Refining a minibinder against a NIPSNAP domain-containing protein

The target is a NIPSNAP domain-containing protein from a Chloroflexota bacterium.

Target sequence: MLQLRDYAIKAGEMAEWVDEWRTRIAPLRRKHGFEVVGAWTVEGADRFVWILRYVGTKSWEQADSEYYESPERKAMNPDPARHVASAATTLIQSVL

Starting binder: SSLLSKKARKKIKKFLKKLKKAVKKDEEAKEEFVDKVFRETKKGGVETIVMTVPEESELIAVGVSSKDAKEISEEAQKLHTEYMGG

Predicted complex (target, then binder):
Amino acid sequence: MLQLRDYAIKAGEMAEWVDEWRTRIAPLRRKHGFEVVGAWTVEGADRFVWILRYVGTKSWEQADSEYYESPERKAMNPDPARHVASAATTLIQSVL
Amino acid sequence: SSLLSKKARKKIKKFLKKLKKAVKKDEEAKEEFVDKVFRETKKGGVETIVMTVPEESELIAVGVSSKDAKEISEEAQKLHTEYMGG
């Protein structure tokens, strides 16, 4: 199962978001059985686009809930999510 | 097959009811604003969720009192952080 994630990042906060995402969010996602397929900024826009794949044995819903409820996610202070003004997630399928 | 857990959906649904009560606009404008804050669609087999944290000023602009606007904006941020925050 794959999710496309399109985040609107608050103006002026992209560099902080990317740093916190790369050093805290992405590694913890991997520990929880997620693969980060890719992550991109959109030139000329405050958008951060990334693709998550779940490669474990749980349901996506269970793994995602365990990630957000984990002590490590809750201990992220200040929370990286503060940089995100809007989050859009879409289920996507591979065609390869 | 859900992008959100049952727990998350229940909390978000309760928040959206509170938001809808606080917005002082006709029913169509009220529904439009609530949809801006949280929208879930299933169209042609594609499932999408969008959540947007409303700023205090945006809430005031749709008739929410200044006291309630701060509280509602903070609650939206908490839910977004807990379930949509990366």

All structures and outcomes here are computed predictions, and none has been measured in a laboratory.

Q: What does Y83Q, in the binder's fourth helix, do to the starting design?

A: It ranks about the same, so the start remains the baseline, the design on which new mutations are made. Tyrosine and glutamine both merely graze target Tyr68. Elsewhere, binder Met84 gains contact with target Thr89, while binder Lys6 loses its backbone hydrogen bond to target Glu61.

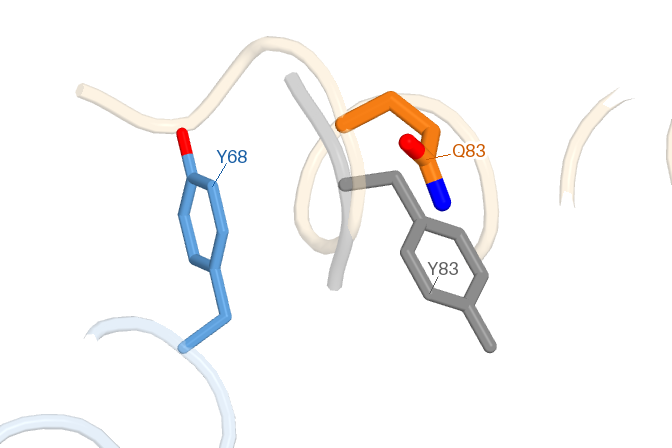
Y83Q is shown near target Tyr68, with the old side chain gray, the new one orange and the target blue. These views use one predicted model apiece and draw its polar contacts as dashes; the text goes by what most predictions agree on, which may be fewer bonds.

Q: What about arginine at the same position, Y83R?

A: This is a poorer predicted binder, and Tyr83 stays. Binder Arg83 forms a backbone hydrogen bond to target Tyr68, which the tyrosine only brushes. That apparent gain leaves the decline unexplained.

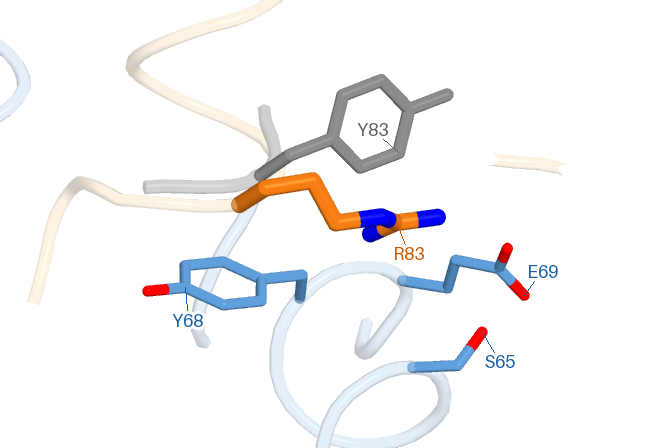
Y83R is shown with target Ser65, Tyr68 and Glu69.

Q: How does G85A, in the binder's C-terminal tail, fare?

A: It scores above the baseline and is carried forward. Binder Gly85 makes backbone hydrogen bonds to target Tyr68 and Arg73. Alanine keeps the Arg73 bond, loses the other and rests against target Ala81 and Val84. Its methyl group probably suits this small nonpolar patch, and may also make the tail less floppy.

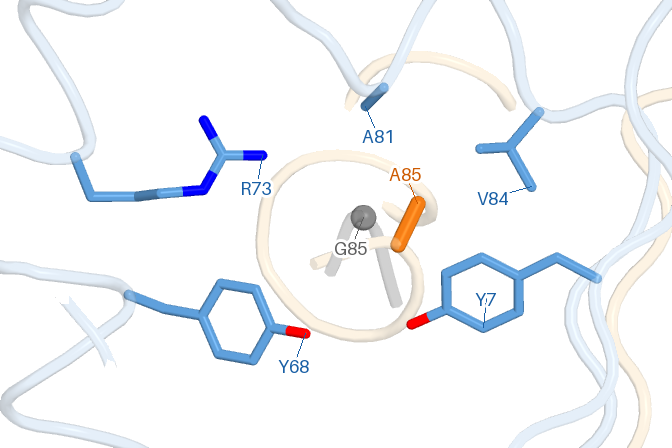
G85A is shown with target Tyr7, Tyr68, Arg73, Ala81 and Val84.

Q: What happens with L3H/I49L/A85M, which alters the binder's N-terminal loop, second strand and tail?

A: The design ranks far lower, and all three mutations are dropped. Binder Leu3 lies against target Gln3, Thr89 and Leu91, whereas histidine hydrogen-bonds to Gln3 and Thr89 and contacts Thr89, Thr90 and Leu91. Binder Leu49 keeps the backbone pairing with target Thr89. Binder Met85 retains alanine's contacts, reaches target Ser86 and regains the bond to Tyr68.

However, binder Met51 and Thr52 lose their hydrogen bonds to target Ser86, and binder Ser5 loses contact with target Glu61. The long methionine may crowd the region around Ser86, but this trial cannot single out one mutation.

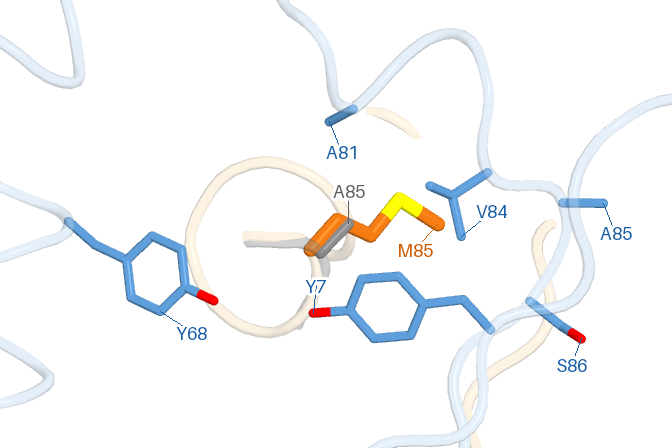
A85M is shown with target Tyr7, Tyr68, Ala81, Val84, Ala85 and Ser86.

Q: What comes of G86A, at the binder's C-terminus?

A: It scores level with the baseline, which keeps Gly86. The glycine backbone hydrogen-bonds to target Tyr7, Arg29, Tyr67 and Tyr68. Alanine gives up the Tyr68 bond but touches target Trp17 and Ile25, while binder Met84 loses its bond to target Tyr7 and its contact with Ala87. The gains and losses may cancel.

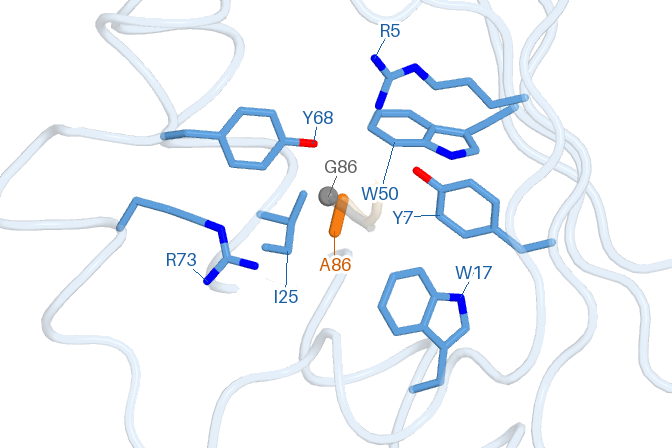
G86A is shown among target residues including Tyr7, Trp17, Ile25 and Tyr68.

Q: And tryptophan there, G86W?

A: It is predicted to bind far worse and is set aside. Binder Trp86 leans on target Tyr68 but makes none of glycine's hydrogen bonds. Binder Ser5 and Lys6 also lose their hold on target Glu61, and the salt bridge from binder Lys7 to target Glu69 breaks. The site seems to have room for a methyl group, while a bulky ring displaces the terminus.

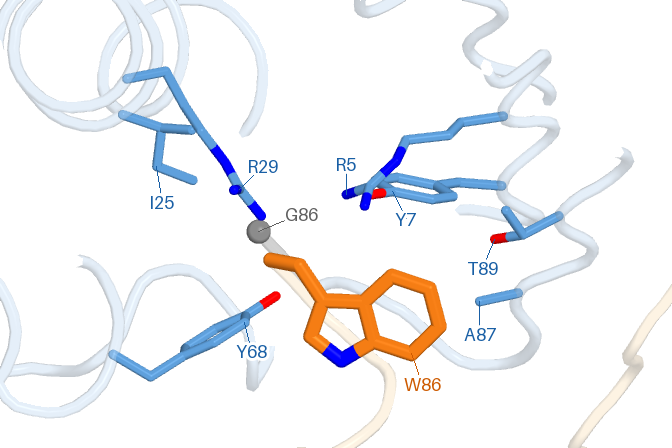
G86W is shown among target residues including Tyr7, Ile25, Arg29 and Tyr68.

Q: How does V46T/I49V/T81S, spanning the binder's second strand and fourth helix, compare?

A: It is a better predicted binder and becomes the baseline. Binder Val46 grazes target Thr90, and threonine grazes Leu91 as well. Binder Val49 preserves the backbone pairing with target Thr89. Where binder Thr81 rests against target Asp79 and Ala81, serine hydrogen-bonds to Asp79. A small hydroxyl side chain is a plausible partner for aspartate, though the gain belongs to the three mutations as a set.

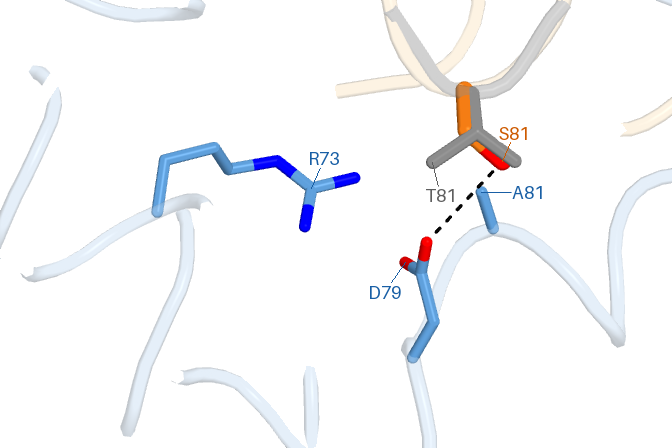
T81S is shown with target Arg73, Asp79 and Ala81.

Q: What if A85G now restores glycine in the binder's tail?

A: The design scores below the baseline, so alanine stays. Glycine recovers the backbone bond to target Tyr68 but gives up the contacts with target Ala81 and Val84. This mirrors G85A and suggests that the nonpolar contact is worth more than that bond.

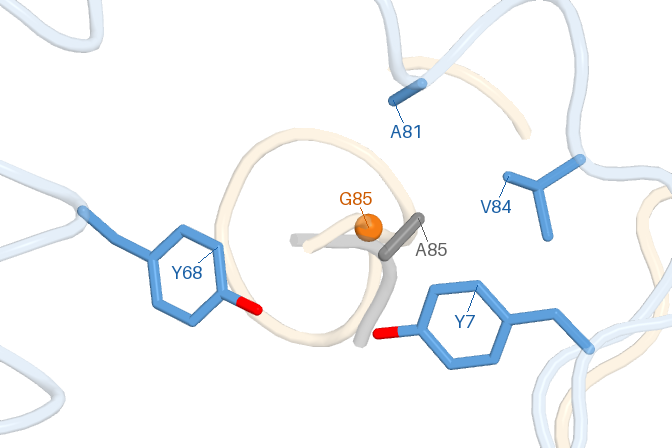
A85G is shown with target Tyr7, Tyr68, Ala81 and Val84.

Q: What is the effect of S1A/M51F/E82K, at the binder's N-terminus, second strand and fourth helix?

A: The combination ranks lower and is not kept. Before and after, binder residue 1 brushes target Met1 and Leu91, binder residue 51 makes backbone bonds to target Ser86 and Ala87, and binder residue 82 skims target Tyr68. These unchanged contacts reveal neither the cause nor the mutation responsible.

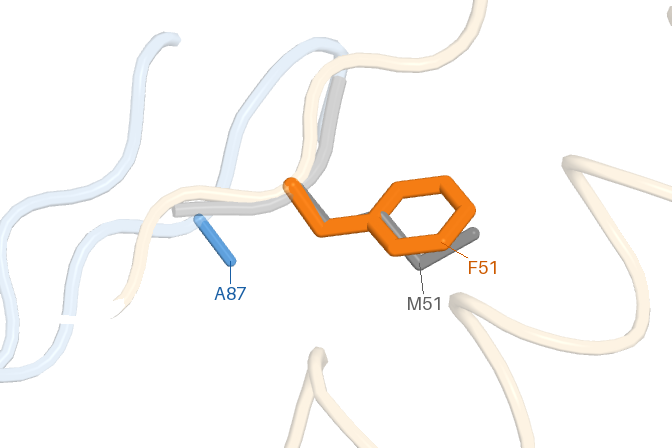
M51F is shown beside target Ala87.

Q: Does V49I, returning isoleucine to the binder's second strand, change anything?

A: Predicted binding is about the same, and Val49 remains. Either residue pairs with target Thr89 through its backbone, and both have the beta-branched shape that suits strands. The earlier gain from V46T/I49V/T81S therefore probably comes from V46T, T81S or both.

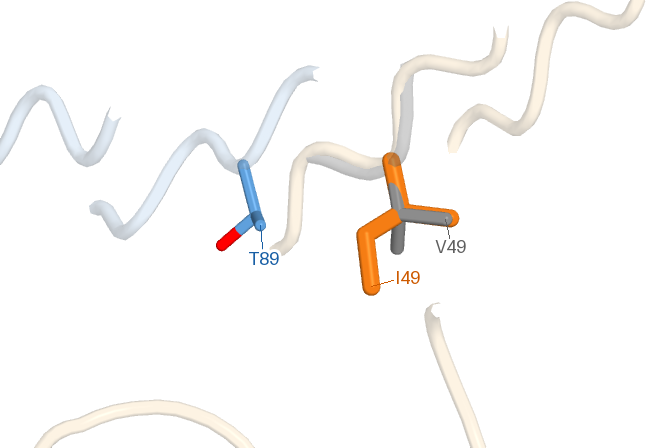
V49I is shown beside target Thr89.

Q: How does E82I, in the binder's fourth helix, turn out?

A: It is a poorer predicted binder, so Glu82 stays. Both side chains make only glancing contact with target Tyr68, but the neighboring binder Ser81 loses its hydrogen bond to target Asp79. Isoleucine, branched close to the backbone, may shift the end of the helix enough to break it.

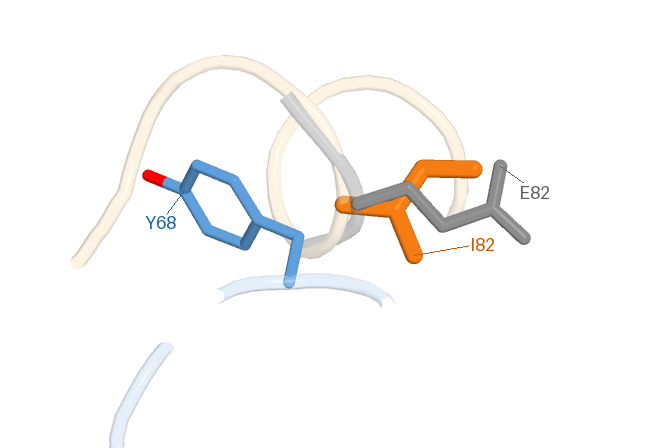
E82I is shown beside target Tyr68.

Q: What does M51L do in the binder's second strand?

A: It ranks higher and joins the baseline. Leucine keeps methionine's backbone pairing with target Ala87 but loses the bond to target Ser86. Meanwhile, binder His80 gains a hydrogen bond to the backbone of target Val84 and settles against Ser86. The benefit may be indirect, with leucine letting the fourth helix sit more snugly on the target.

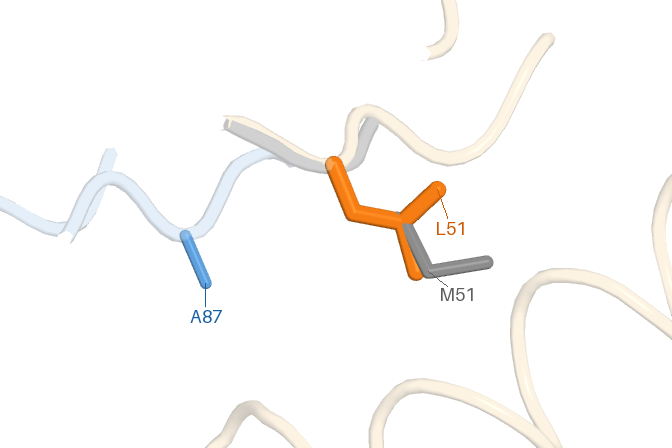
M51L is shown beside target Ala87.

Q: What about S1M, at the binder's N-terminus?

A: The design is predicted to bind worse, and Ser1 is retained. Serine lightly touches target Met1 and Leu91, and methionine adds only a faint contact with target Glu61. Nothing in these contacts accounts for the drop.

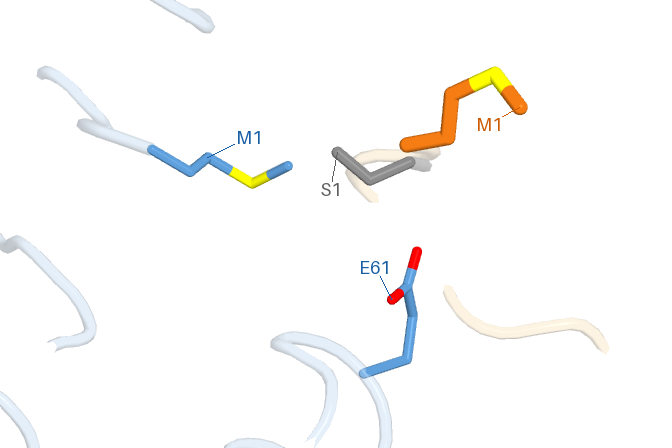
S1M is shown with target Met1 and Glu61.

Q: Where does T52R, in the binder's second strand, rank?

A: It roughly ties with the baseline, which keeps Thr52. Arginine still lies against target Ser86 but lacks threonine's hydrogen bond to it. Binder Met84 also loses a backbone bond to target Tyr68 and its contact with Ala87, so these interactions appear dispensable in this setting.

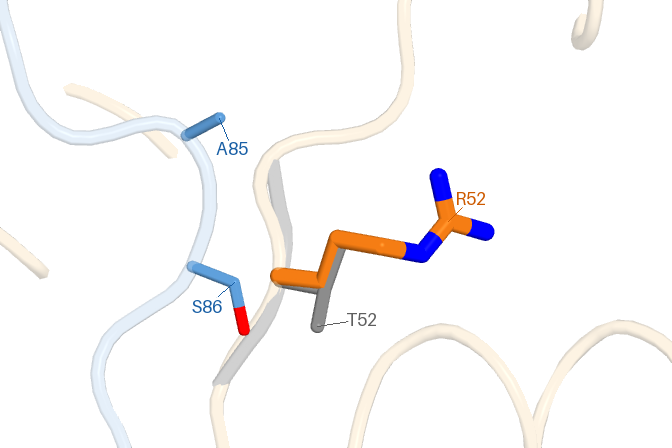
T52R is shown with target Ala85 and Ser86.

Q: What follows from Y83N, in the binder's fourth helix?

A: It scores far below the baseline and is discarded. Binder Tyr83 skims target Asp64 and Tyr68, asparagine skims only Tyr68, and binder Leu3 loses contact with target Thr90. Such small changes hardly explain so large a fall. Since glutamine is tolerated in the starting design, losing the ring may not be the whole cause, and asparagine's weaker tendency to form helices could contribute.

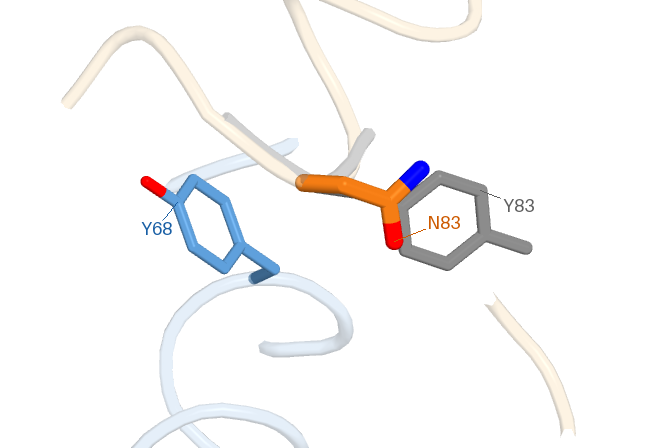
Y83N is shown beside target Tyr68.

Q: How does E82R, in the same helix, fare?

A: The ranking is essentially unchanged, and Glu82 stays. Arginine grazes target Tyr68 as glutamate does, although binder Met84 loses its backbone bond to that tyrosine. Taken with E82I, this suggests that a polar, helix-friendly side chain matters more here than the sign of its charge.

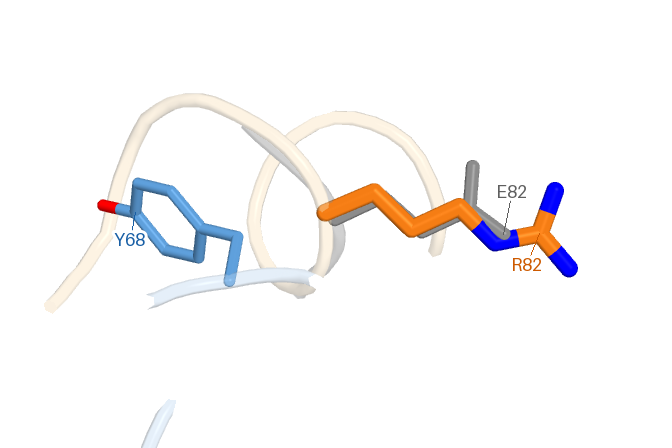
E82R is shown beside target Tyr68.

The best design overall carries V46T/I49V/M51L/T81S/G85A. It is a far better predicted binder than the start, and its interface is modelled with confidence.

Final binder: SSLLSKKARKKIKKFLKKLKKAVKKDEEAKEEFVDKVFRETKKGGTETVVLTVPEESELIAVGVSSKDAKEISEEAQKLHSEYMAG

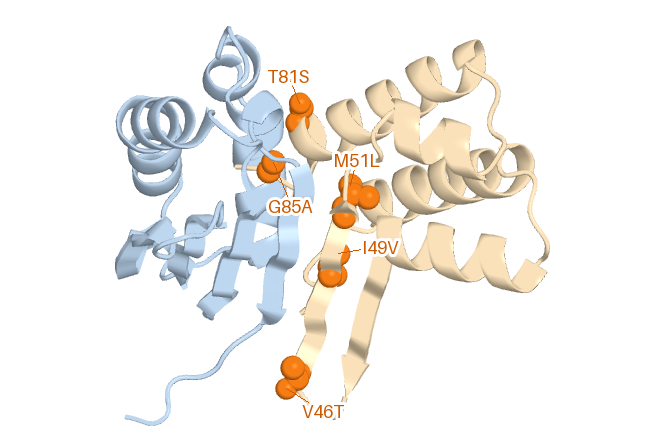
The final complex is shown with the target pale blue, the binder pale orange and the side chains that differ from the start as orange spheres.

The predictions favor a binder that pairs its backbone at Glu47, Val49, Leu51 and Val53 with target Leu91, Thr89, Ala87 and Ala85, respectively. Valine or isoleucine serves at binder position 49, and leucine is preferred to methionine at 51. Near the N-terminus, binder Leu3 covers target Gln3 and Thr89 to Leu91, binder Ser5 and Lys6 meet target Glu61, and binder Lys7 offers a positive charge to target Glu69.

At the other end, they favor binder His80 against target Val84 and Ser86, and alanine at binder position 85 against target Ala81 and Val84. Binder Ser81, bonded to target Asp79, is supported only together with Thr46. Binder position 86 does best with glycine or alanine, whose backbone can reach target Tyr7, Arg29 and Tyr67. On the binder, the predictions argue against tryptophan at 86, glycine at 85, asparagine or arginine at 83, isoleucine at 82 and methionine at 1, even though the last three positions lie at the fringe of the interface.